Student: The target is a bacterial PH domain-containing protein: MSDLRHPDLEIYIKSRSSEQVIQWLEQVCDSVQVLTQTATSCELELEFCDQYTSASLQQKVSGKAWSSLWFKSNPTPWDTDLDCALLASEQMATQIRCIKAGWEDNQENDESGEQWWRVEDNEKQLIDWKG

The starting nanobody, numbered sequentially like the target, is: QVQLQESGGGLVQPGGSLRLSCAASGSVSSIFFMGWYRQPPGKQREWVATIFRNGNTLYADSVKGRFAISRDNAKNTVYLQMNDLKPEDTAVYYCNALMKGSQSWGQGTQVTVSS

Computed backbone of the complex, before any changes:
Amino acid sequence: MSDLRHPDLEIYIKSRSSEQVIQWLEQVCDSVQVLTQTATSCELELEFCDQYTSASLQQKVSGKAWSSLWFKSNPTPWDTDLDCALLASEQMATQIRCIKAGWEDNQENDESGEQWWRVEDNEKQLIDWKG
Amino acid sequence: QVQLQESGGGLVQPGGSLRLSCAASGSVSSIFFMGWYRQPPGKQREWVATIFRNGNTLYADSVKGRFAISRDNAKNTVYLQMNDLKPEDTAVYYCNALMKGSQSWGQGTQVTVSS
Repeated sequence: MSDLRHPDLEIYIKSRSSEQVIQWLEQVCDSVQVLTQTATSCELELEFCDQYTSASLQQKVSGKAWSSLWFKSNPTPWDTDLDCALLASEQMATQIRCIKAGWEDNQENDESGEQWWRVEDNEKQLIDWKG
Repeated sequence: QVQLQESGGGLVQPGGSLRLSCAASGSVSSIFFMGWYRQPPGKQREWVATIFRNGNTLYADSVKGRFAISRDNAKNTVYLQMNDLKPEDTAVYYCNALMKGSQSWGQGTQVTVSS
């Protein structure tokens, strides 16, 4: 059994505005609908091959340089946050971070900080980051 | 499963052109998008271009205006038209297809741009 598909996905995006992230989503998704929008928050409905998920896009997280993009369910092409982060980093040309997840991670104490994937320039690296 | 077969690589002079092809077979209706990556000698693999289900395309900055990705749905084939080739475009070019829960990669085709 190799079903490692995450039930939702979340990535953190360096130095990209809501408009830039939405422009990327418009390429990747079959449709994008903005449901609500504030200065720092955007709620979206996204379509992937006739399936839909809600998504939340938040600006200025973890200081002011980061956005978070949360797909609240996973009809996406990606099994994991890392799969999404790898493609997003290439296509938006910026650093993407996502929390490292898996059975091994869930069994360990995170007292020194959570482990994250740092993805940039077709490279991935484990780092300690508090998100 | 999806199988990918690349073709069209070769030796070309600077300023020349090549067209790479990537024929997909198997469960092709399951493909979300296809693209091209390349691995220059001694460097990491890098993204080149993607074509999405809706026909939209994206390119790496280093190839914008010189490369064009396209698709022939009747032949289940994606093309990379490479124009104004430069020595730094020398690499093994890989076709990639992303499906829900998996990826497929071609075997790679060598492109060499040299005088």

Tutor: All structures and outcomes here are computed predictions, untested by experiment.

Student: What is the verdict on F33V, in the binder's CDR1?

Tutor: Strongly detrimental, by prediction. F33 rests against the target's P77 and L87, whereas the valine variant has no reliable docking position. Valine is probably too short to span that hydrophobic surface.

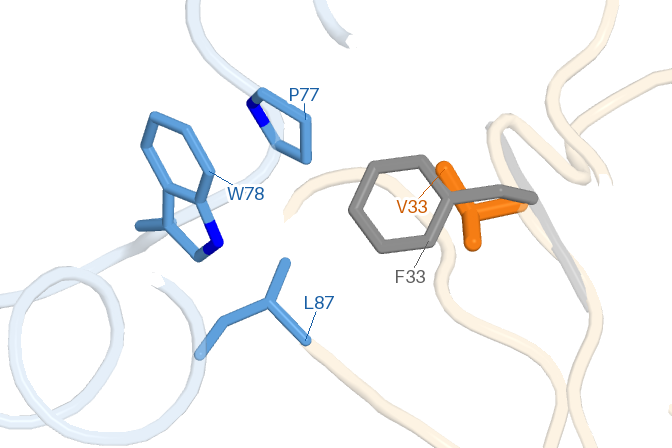
F33V overlaid on the earlier pose, with the old side chain gray, the new one orange and target residues P77, W78 and L87 blue. Each close-up shows one of several predicted models, with close polar atoms joined by dashes; the text goes by what most predictions agree on, which may be fewer bonds.

Student: I need a binder at least as good as the current lead. Does F33I clear that bar?

Tutor: No, it is predicted to fall far short, again without a dependable pose. Isoleucine is larger than valine, but presumably cannot replace a broad, flat ring.

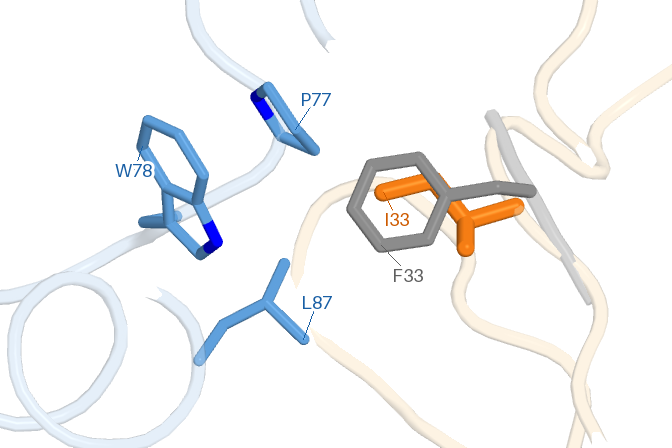
F33I near target residues P77, W78 and L87.

Student: Is complex formation favoured or disfavoured by L58S, in CDR2?

Tutor: Strongly disfavoured in the prediction. L58 lies against the target's Q27 and Q91, and with serine the placement becomes uncertain. Glutamines have nonpolar stems, which leucine may cover better than a small side chain can.

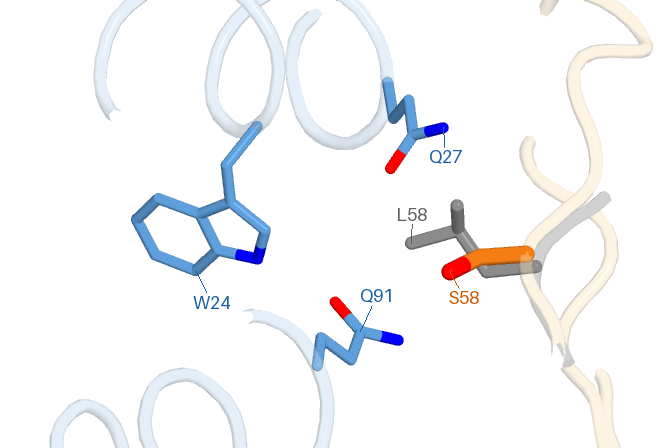
L58S near target residues W24, Q27 and Q91.

Student: And the verdict on F52L, also in CDR2?

Tutor: A large predicted loss. F52 covers Q27 and V28 on a target helix, while leucine yields no trustworthy complex. Hydrophobicity alone seems insufficient here.

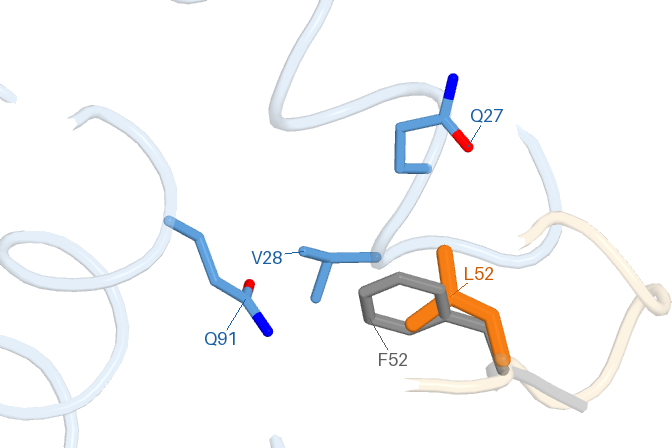
F52L overlaid on the earlier pose, near target residues Q27, V28 and Q91.

Student: Does N54K, in the same loop, at least match the current lead?

Tutor: Yes, it is predicted to surpass it. N54 only grazes the target's E26, Q27 and C29. Lysine hydrogen-bonds to the backbone of E26 and C29 and leans on D30, so its long reach and amino group appear to suit those carbonyl oxygens. The binder's N56 also trades packing on the target's Q27 for a bond to its backbone. N54K is carried forward.

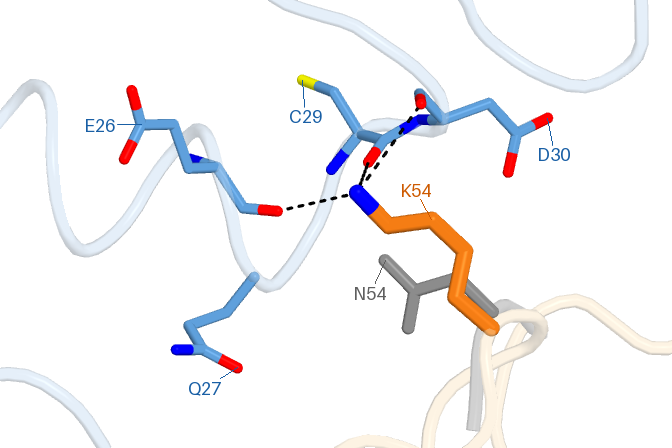
N54K near target residues E26, Q27, C29 and D30.

Student: Does F33Y favour or disfavour the complex?

Tutor: It is expected to disfavour it heavily. In the current lead, F33 touches the target's V28, P77 and L87. Tyrosine keeps only L87, although the binder's N56 regains packing on Q27. The added hydroxyl may fit poorly in this nonpolar patch and displace the ring.

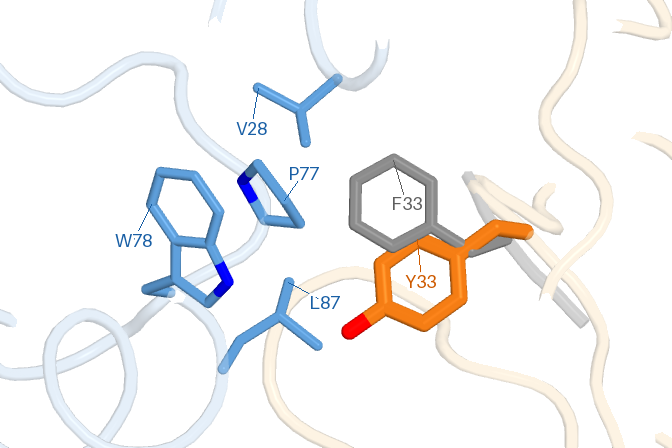
F33Y near target residues V28, P77, W78 and L87.

Student: Your verdict on R53Y, in CDR2?

Tutor: Very detrimental, as modelled. In the current lead, R53 forms a salt bridge with the target's D30 and lies against C49. Tyrosine leaves the docking unresolved, plausibly because it removes the charge and adds a rigid ring.

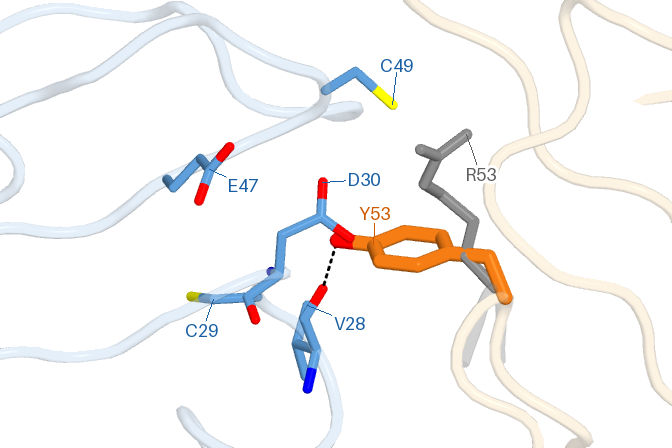
R53Y near target residues C29, D30 and C49.

Student: Does T50I, in CDR2, clear the bar?

Tutor: No, it is predicted to miss by a wide margin. T50 hydrogen-bonds to the target's Q91, and the isoleucine variant finds no convincing pose. Losing the hydroxyl, gaining bulk, or both could be responsible.

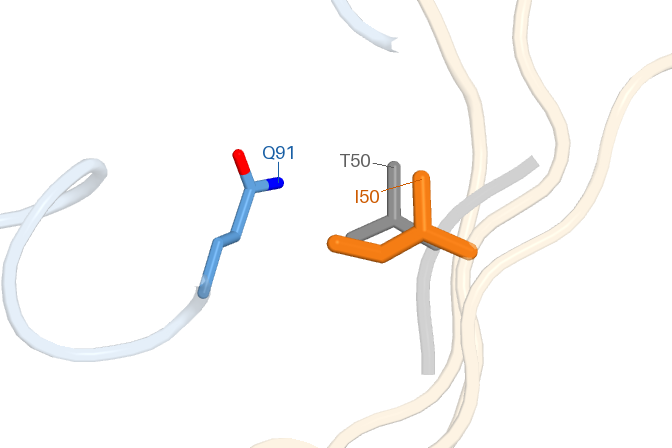
T50I near target residue Q91.

Student: Is binding favoured or disfavoured by K54Y?

Tutor: Sharply disfavoured in the prediction, with no reliable placement. Tyrosine likely cannot reproduce the flexible lysine's bonds to the target backbone at E26 and C29.

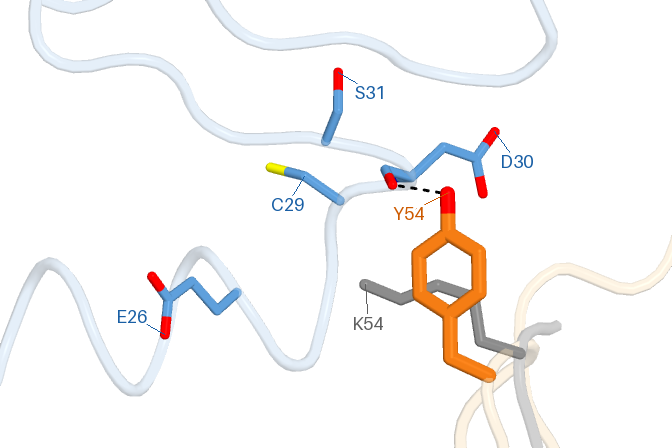
K54Y near target residues E26, C29 and D30.

Student: What is the verdict on R53T?

Tutor: Detrimental by prediction, though less so than R53Y. Threonine hydrogen-bonds to the target's D30, but the salt bridge and the C49 contact disappear. A small polar group seems only a partial substitute for arginine's charge and length.

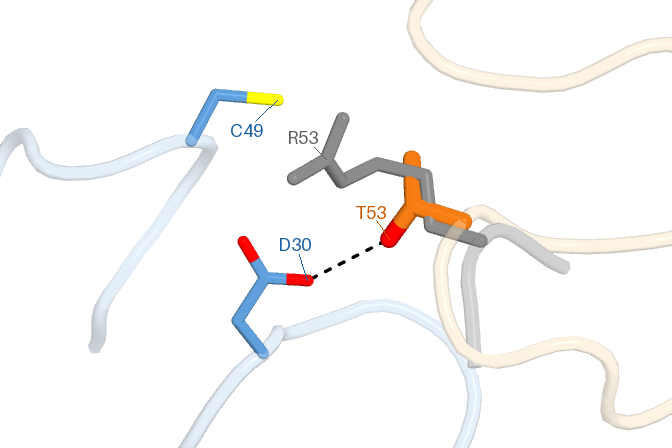
R53T near target residues D30 and C49.

Student: Is L98M, in CDR3, at least as good as the current lead?

Tutor: Yes, and predicted to be better. Both side chains press on the target's P77. Elsewhere in the binder, N56 regains packing on the target's Q27 and F33 loses V28. These contacts don't clearly explain the gain, though flexible methionine may settle more comfortably against the proline. L98M joins N54K in the current lead.

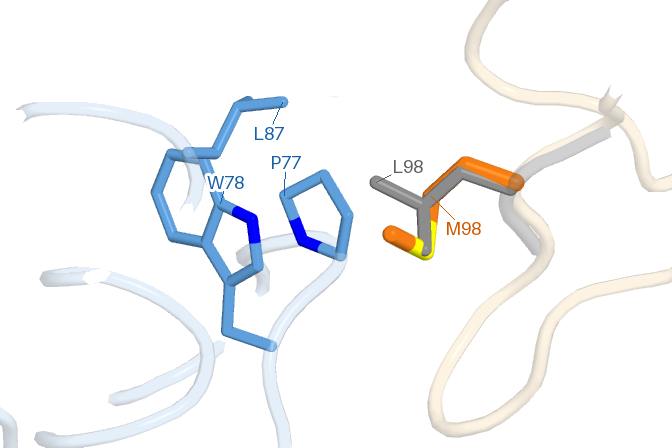
L98M near target residues P77, W78 and L87.

Student: Does its neighbour M99T favour or disfavour the complex?

Tutor: Neither; predicted formation is essentially unaffected. Both residues merely brush the target's P77, so this side chain probably contributes little. The current lead keeps M99.

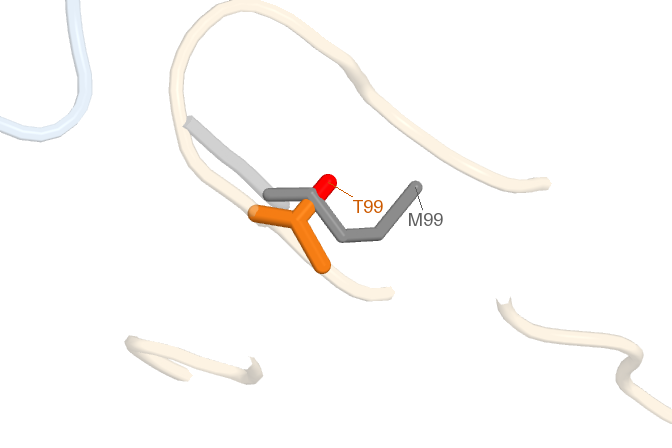
M99T, with no target residue close enough to be drawn.

Student: The verdict on L58A?

Tutor: Strongly detrimental in the prediction. Alanine loses the target's Q91 and scarcely reaches Q27, and the binder's N56 stops packing on Q27 too. Since alanine is nonpolar, this suggests that lost bulk also underlies the serine result.

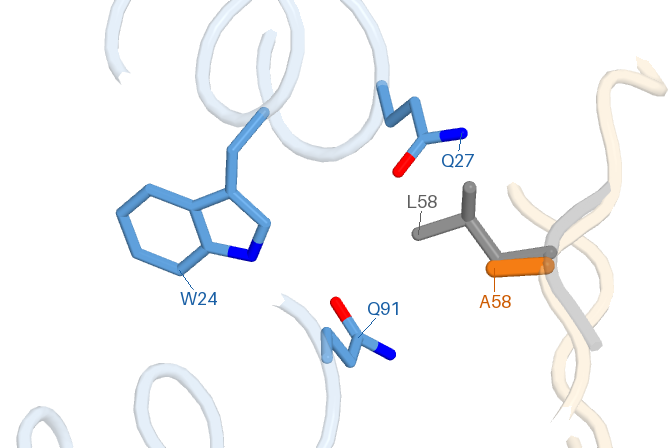
L58A near target residues W24, Q27 and Q91.

Student: Does F33W meet the standard of the current lead?

Tutor: Yes, it is predicted to exceed it. Tryptophan keeps phenylalanine's contacts with the target's P77 and L87 and adds V28 and W78, while the binder's F32 lets go of T76. The wider ring system seems to fill the patch more fully without a protruding hydroxyl like tyrosine's. F33W is carried forward.

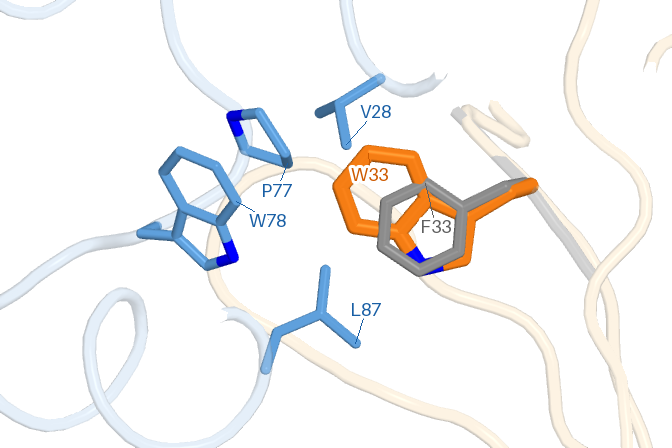
F33W near target residues V28, P77, W78 and L87.

Student: Is complex formation favoured or disfavoured by F52W?

Tutor: Greatly disfavoured, as computed. Phenylalanine's fit on the target's Q27 and V28 gives way to an uncertain pose. With both smaller leucine and larger tryptophan faring badly, this site appears selective for size and shape.

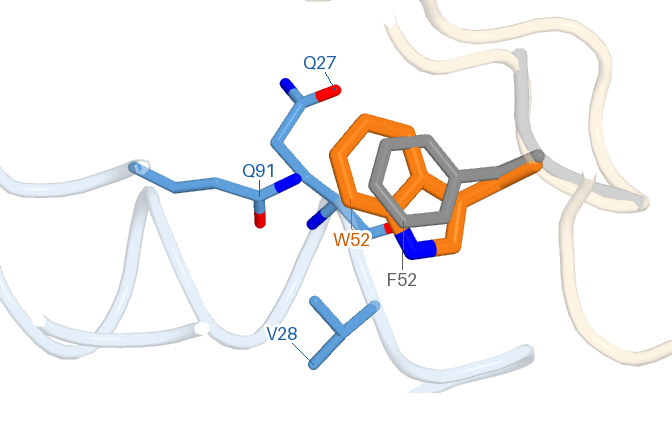
F52W near target residues Q27, V28 and Q91.

Student: And the verdict on G101H, in CDR3?

Tutor: A large predicted setback. G101 makes a backbone-to-backbone hydrogen bond with the target's P77. Histidine loses it, instead touching the target's R5 and hydrogen-bonding to D79. Glycine may permit a close approach or a backbone shape that the new contacts cannot make up for.

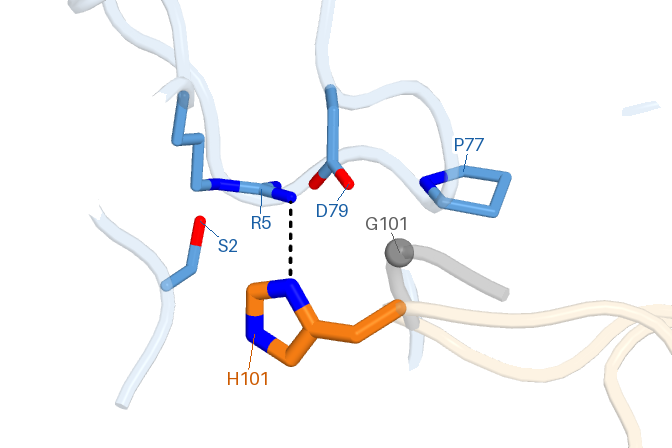
G101H near target residues R5, P77 and D79.

Student: Which design comes out best overall?

Tutor: The one carrying F33W/N54K/L98M, predicted to be far better than the start, with a confidently modelled interface: QVQLQESGGGLVQPGGSLRLSCAASGSVSSIFWMGWYRQPPGKQREWVATIFRKGNTLYADSVKGRFAISRDNAKNTVYLQMNDLKPEDTAVYYCNAMMKGSQSWGQGTQVTVSS

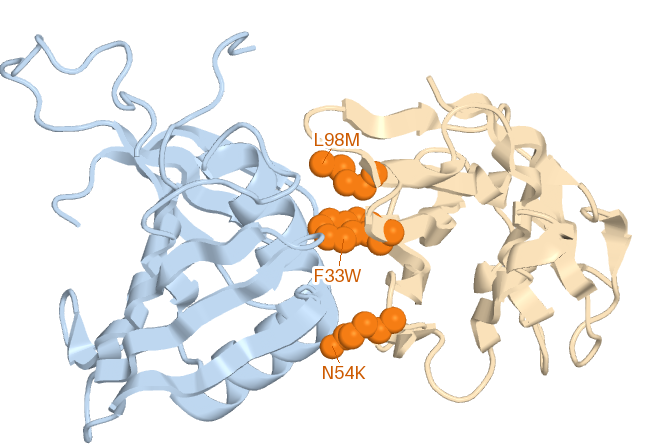
The final complex, with the target pale blue, the binder pale orange and the side chains that differ from the start as orange spheres.

Student: So what does this target want from a binder?

Tutor: The predictions favour hydrophobic packing flanked by well-placed polar groups. The target's V28, P77, W78 and L87 suit tryptophan at binder position 33, with methionine at 98 against P77. The target's Q27 and V28 prefer phenylalanine at 52, and Q27 and Q91 want leucine's bulk at 58.

Around the target's D30, long, positive side chains do best: arginine at 53 for the salt bridge and lysine at 54 for the nearby backbone. Threonine at 50 and glycine at 101 preserve hydrogen bonds to the target's Q91 and P77. The binder's F32, Y37 and W47 also make contact, but no variant probes their importance, while position 99 tolerates threonine.

The predictions argue against valine, isoleucine or tyrosine at 33, resizing 52, shrinking 58, giving up the charge at 53 or 54, and adding bulk at 50 or 101.